# Editing a minibinder against a Bacillaceae tail assembly chaperone

The target is a tail assembly chaperone from Bacillaceae, possibly just one domain of it. The site combines several helices with a stretch of loop, and the binder was a helical miniprotein of 88 residues.

Target sequence: MVVINLDRPRILRFGHKALKLMTTLTGKDFNNFEIDNANFEDLEKIMYCGLLYDAKENNETLKLEDMEDLLDEADTYTEIMEKMQLALDAAFGQMAADQKNLQRIVDQKKKK

Starting binder: SEEEDEDLTEFERRERRRRKKKRKRLRKLLKKAKKLSKKDKRKMKRIIKEVISEMDVSPEFKLFMVIMLAFGDDKRIENLIKFLEALA

Predicted structure:
């Protein structure tokens, strides 16, 4: 469980809903995401998606427009990046496992 | 049982060969990217992005992998390469 200290300790988590929402909010797909020129606006949108789980668990309405002020509550920019990377690692592990399970299901259907 | 090469139609045999050639090409690209990891990280990332584009996974997963590529440290990028090698 990844916790980031902002205005209070918040859970940072990328579930499947968060992943789908990131596509919509960035307005970017694979082809137009610029690896060499990632910007703070994209970071804000990614962090927003990752904090929606905590907001729901705490009966809060988190808005994208609030993210600039919320992220300013962090001790350092480096802490934001470290916590985001840890949460992305956890989500990647889950997505990789899901992809492996899907491949098993497809292989079983081909045999039947 | 598994006499697939002889039982397949001409179309299916051609498609199987195309997939095998694609896998070989992608693995060569990943080997090239690993050689560049300390010499030219920008070129390495662009090669990895090309490999991601060819994966048979959801568009959301492709975008996620590119986000990890953009924001990840060297160790996380190495883990991504290993995953792509296995998936290819």

All structures and outcomes here were predicted by a model, and none was measured. Each trial edited the incumbent, meaning the best binder up to that point.

## Trial 1: F64D/I67A

In binder helix 3, F64 lay against target L19, L88, A91, F92 and M95, and I67 against M22, F33 and I46. Following F64D/I67A, the target was predicted to be bound far worse than by the incumbent. No reliable pose emerged. Putting a charge among hydrophobic residues while shrinking a neighbor probably undermined the interface.

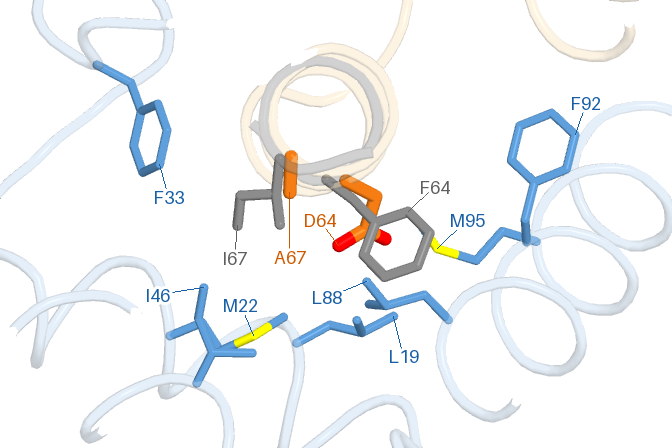
F64D/I67A laid onto the earlier pose near target L19, F33 and F92, with old side chains gray, new ones orange and target residues blue. In every panel, a dashed line is a polar contact in that particular model; some don't hold up in repeat predictions, and the text doesn't count them.

## Trial 2: I67L/F83L

With the start still the incumbent, I67 was edited along with helix 4's F83, which touched target F92 and A96. I67L/F83L was likely a poorer binder. L83 kept both partners, while L67 traded target I46 for L88. Shape may matter here as well as hydrophobicity.

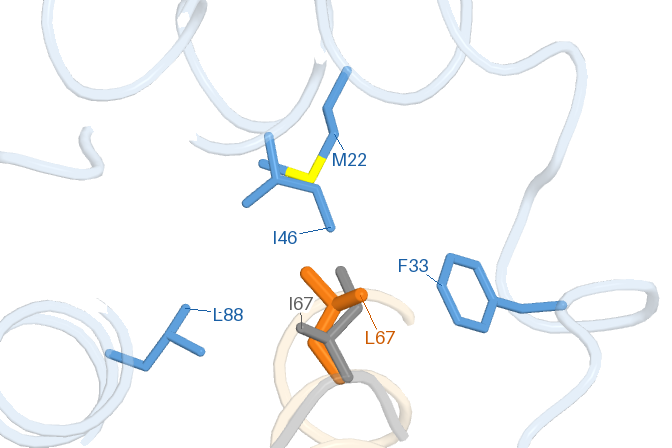
I67L with target M22, F33, I46 and L88.

## Trial 3: D73N/R76E

Binder loop residue D73 grazed target Q85, while R76 in helix 4 hydrogen-bonded to Q85 and formed a salt bridge with D89. Applied to the incumbent, D73N/R76E favored predicted binding and was kept. N73 still only grazed Q85, and E76 lost both polar bonds and put like charge beside D89. The contacts did not explain the gain.

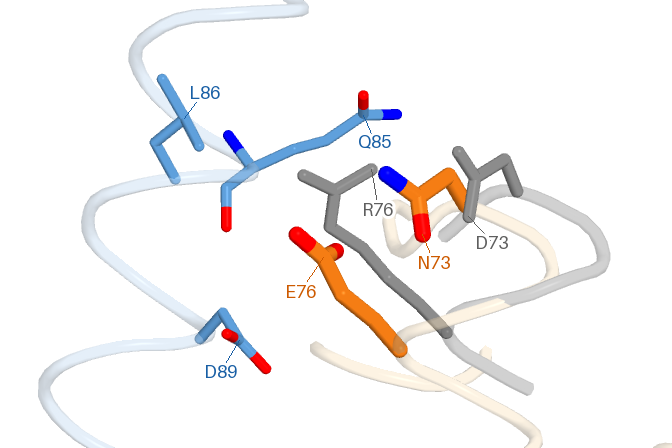
D73N/R76E with target Q85, L86 and D89.

## Trial 4: S53L/S58P

S53 in binder helix 2 rested on target F30, and loop residue S58 had no steady partner. For S53L/S58P, computed binding strength shrank. L53 still met F30 and P58 brushed target Q99, but binder I52 lost F30. Leucine may have crowded its neighbor, or proline constrained the loop.

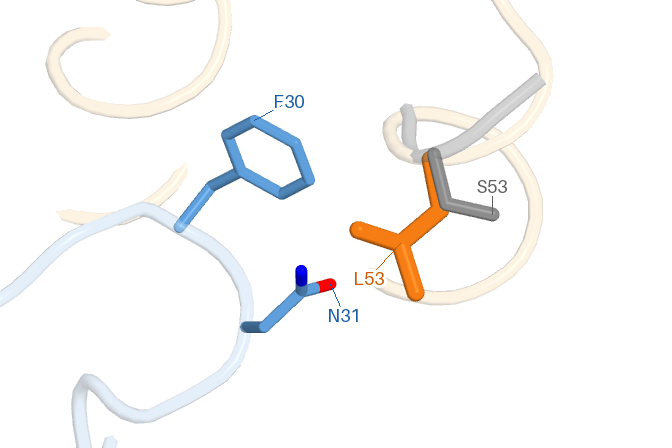
S53L with target F30 and N31.

## Trial 5: F64S/L87F

Binder F64 occupied the hydrophobic patch around target L88 and F92, while L87 in helix 4 touched target Q99. Swapped into the incumbent, F64S/L87F greatly impaired modelled binding. F87 kept Q99, but S64 reached only target L19, suggesting that serine was too short.

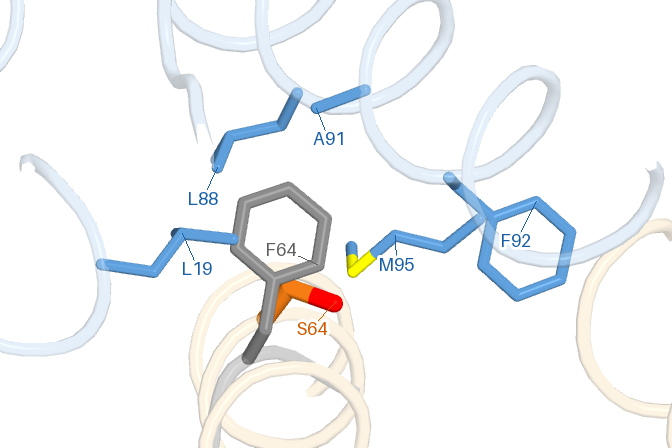
F64S with target L19, L88, A91, F92 and M95.

## Trial 6: M68L/E76R

M68 in binder helix 3 contacted target L88 and F92, and E76 sat by Q85 and D89. After M68L/E76R, much weaker binding was expected. L68 kept both partners and R76 regained its hydrogen bond and salt bridge, so a sensible-looking charge pair did not guarantee improvement.

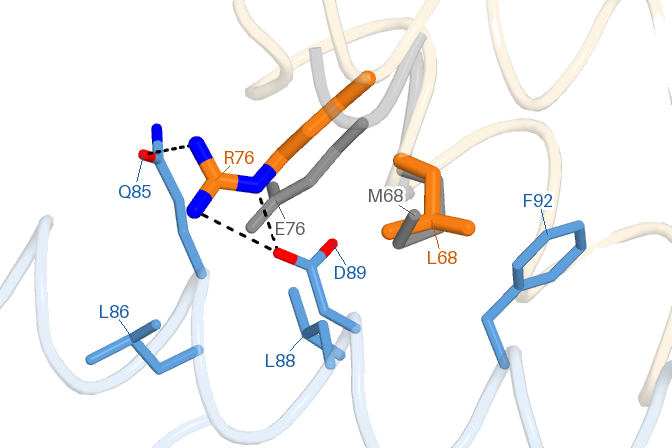
M68L/E76R with target Q85, L88, D89 and F92.

## Trial 7: F64N/E76S

Binder F64 still filled its hydrophobic patch, and E76 still faced target D89. F64N/E76S was likely a better binder and became the incumbent. N64 retained target L19 and M95 and hydrogen-bonded to the L88 backbone, while S76 hydrogen-bonded to D89. Asparagine's amide can donate a bond that aspartate cannot, and it reaches farther than serine. That bond, relief of the repulsion at 76, or both may have helped.

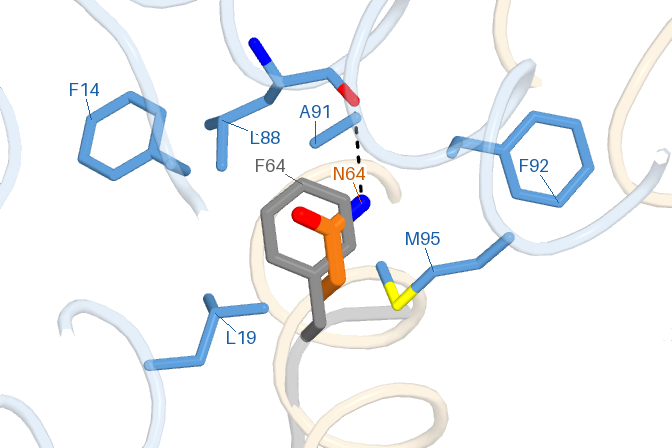
F64N with target L19, L88, F92 and M95.

## Trial 8: K49L/K62R

K49 in binder helix 2 hydrogen-bonded to the backbone of target N31 and F33, and K62 in helix 3 lay on F30. K49L/K62R strongly disfavored binding in the model. R62 kept F30, while L49 touched only target I35. Leucine's side chain cannot bond to the loop backbone, a plausible cause.

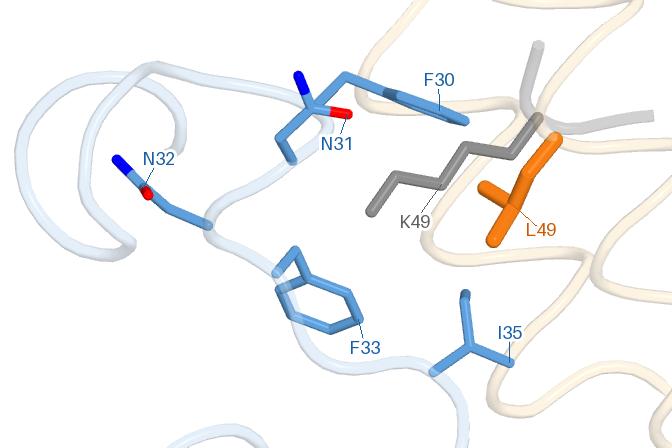
K49L with target F30, N31, F33 and I35.

## Trial 9: F61M/N64Y

F61 in binder helix 3 covered target F92, M95 and A96, and N64 bonded to the L88 backbone. With F61M/N64Y, predicted binding strength fell sharply. M61 lost A96, and Y64 added hydrophobic contacts but gave up the hydrogen bond. Either loss could have mattered.

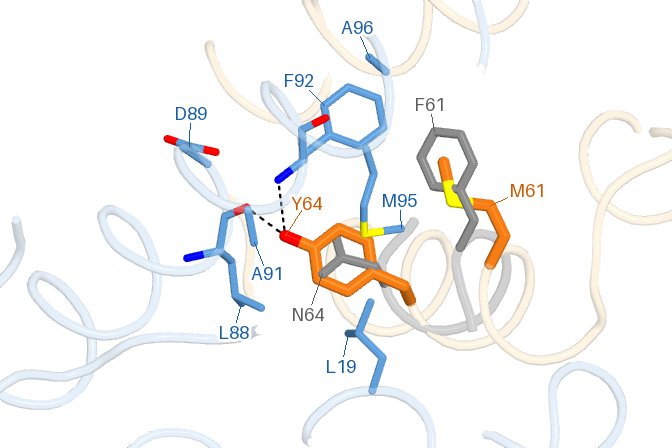
F61M/N64Y with target L19, L88, F92, M95 and A96.

## Trial 10: M65W/F71V

In binder helix 3, M65 touched target F92, while F71 nestled among F33, A38, M81 and M84. M65W/F71V severely impaired computed binding. The model could not place the binder confidently. Valine may have left a cavity, or tryptophan may not have fitted.

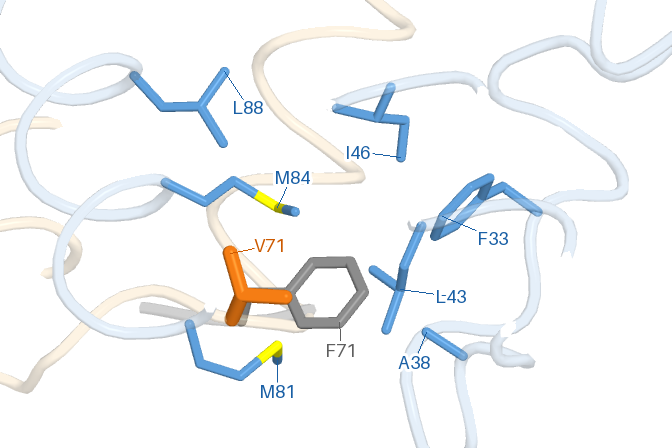
F71V with target F33, A38, I46, M81 and M84.

## Trial 11: F61A/G72Q

Binder F61 lay across target F92, M95 and A96, and loop residue G72 skimmed Q85. Following F61A/G72Q, the target was expected to be bound far worse. Again there was no dependable pose. Removing the ring probably cost packing, though replacing glycine could also have strained the turn.

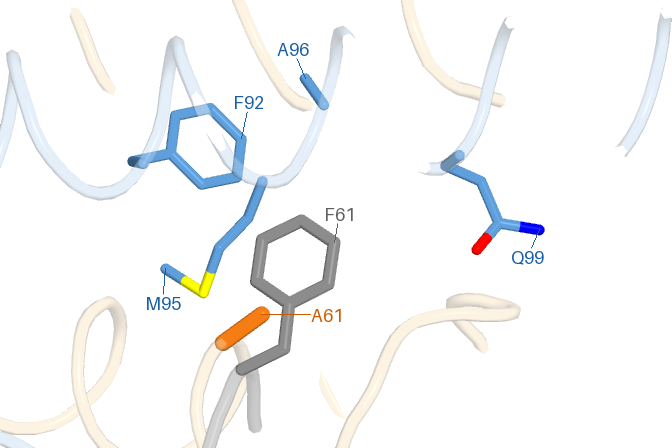
F61A with target F92, M95, A96 and Q99.

## Trial 12: E60D/F83D

E60 in binder helix 3 touched target H16, L19 and K20, while F83 touched F92, A96 and Q99. E60D/F83D was likely a better binder and was carried forward. D60 hydrogen-bonded to H16 and formed a salt bridge with K20, so the shorter acid may have been better placed. D83 kept F92 but brought like charge near target D89.

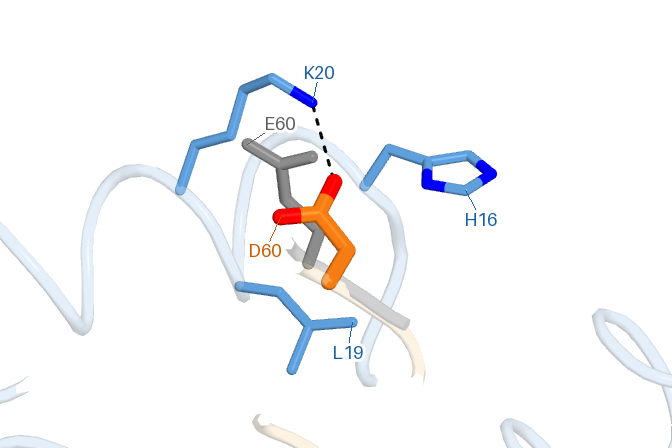
E60D with target H16, L19 and K20.

## Trial 13: M68L/D83F

Binder M68 now contacted target L88, D89 and F92, with D83 also near the latter two. On this incumbent, M68L/D83F disfavored predicted binding. L68 kept its partners and F83 gained several, but binder D60 lost its salt bridge to target K20. A small shift in pose may have outweighed the extra packing.

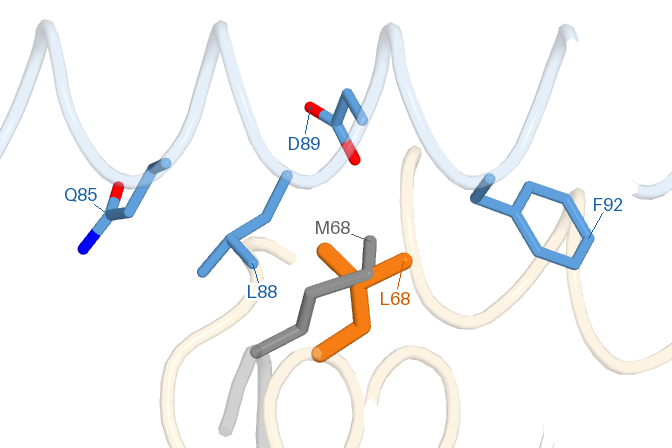
M68L with target Q85, L88, D89 and F92.

## Trial 14: P59E/L80I

P59, early in binder helix 3, had no steady partner, and L80 in helix 4 leaned on target F92. For P59E/L80I, modelled binding strength dropped steeply. E59 hardly reached target F30, while binder I80 and M68 both lost F92. Poorer coverage of that ring, or losing proline at the helix start, could explain it.

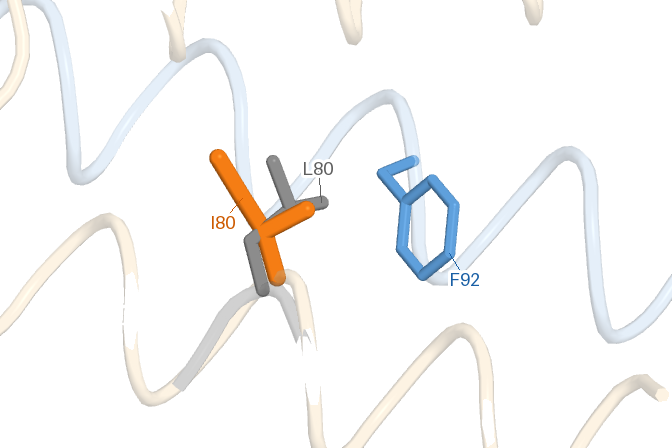
L80I with target F92.

## Trial 15: V66I/M68L

In binder helix 3, V66 touched target F30 and F33, and M68 touched L88, D89 and F92. V66I/M68L greatly impaired predicted binding. I66 added target I35, L68 lost D89, and binder K49 lost its bond to the F30 backbone. Methionine's flexibility may suit position 68, although M68L was never tested alone.

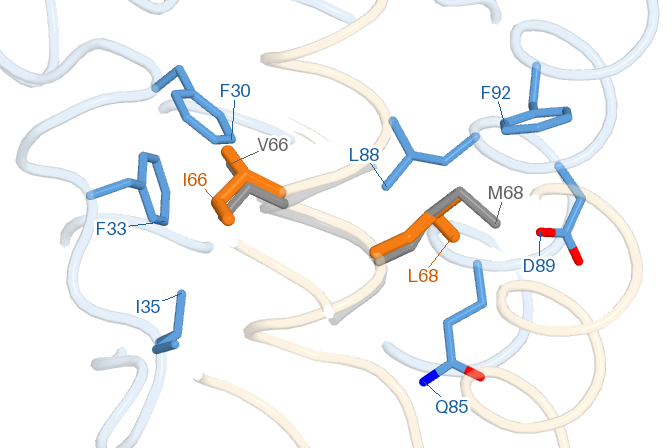
V66I/M68L with target F30, F33, I35, L88 and F92.

## Trial 16: S53L/P59E

Binder S53 rested on target F30, and P59 made no lasting contact. After S53L/P59E, far weaker binding was predicted. Both new side chains met F30, but binder K45 and K49 lost their bonds to the backbone of target I35 and F30, respectively. Extra bulk may have displaced that loop.

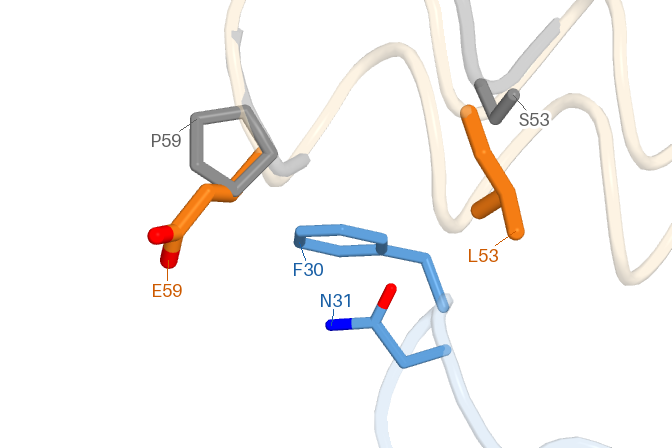
S53L/P59E with target F30 and N31.

## The final design and what this target wants

The best design came from trial 12 and carried E60D/F64N/D73N/R76S/F83D relative to the start. It was predicted to bind far better than the start, with a confidently modelled interface.

Final binder: SEEEDEDLTEFERRERRRRKKKRKRLRKLLKKAKKLSKKDKRKMKRIIKEVISEMDVSPDFKLNMVIMLAFGNDKSIENLIKDLEALA

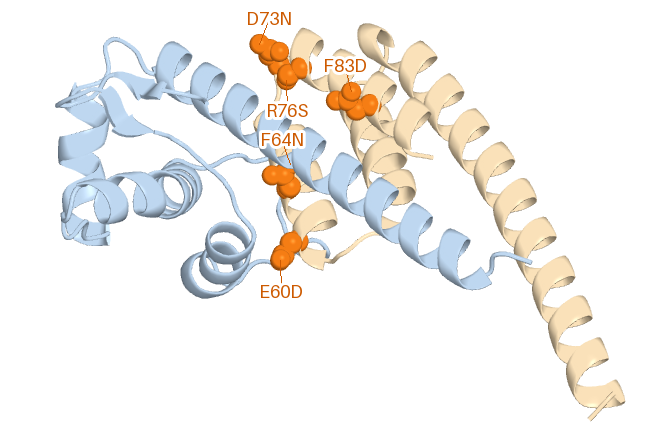
The final complex, with the target pale blue, the binder pale orange and side chains that differ from the start as orange spheres.

Edits came in pairs, so individual preferences remain inferences. The predictions favor a hydrophobic face on binder helix 3: aromatic F61 on target F92 and M95, aromatic F71 among F33, I46, M81 and M84, and aliphatic V66, I67 and flexible M68 between them. Binder L80 helps cover target F92.

Around that core, they favor well-placed polar groups: binder N64 for the target L88 backbone, D60 for H16 and K20, small S76 near D89, and K45 and K49 for the backbone of the F30 to I35 loop.

They argue against shrinking F61 or F71, adding bulk at 53, using leucine at 49 or 68, and replacing P59 with glutamate. Extra contacts alone were a poor guide, since variants that restored arginine at 76 or phenylalanine at 83 were predicted to bind worse.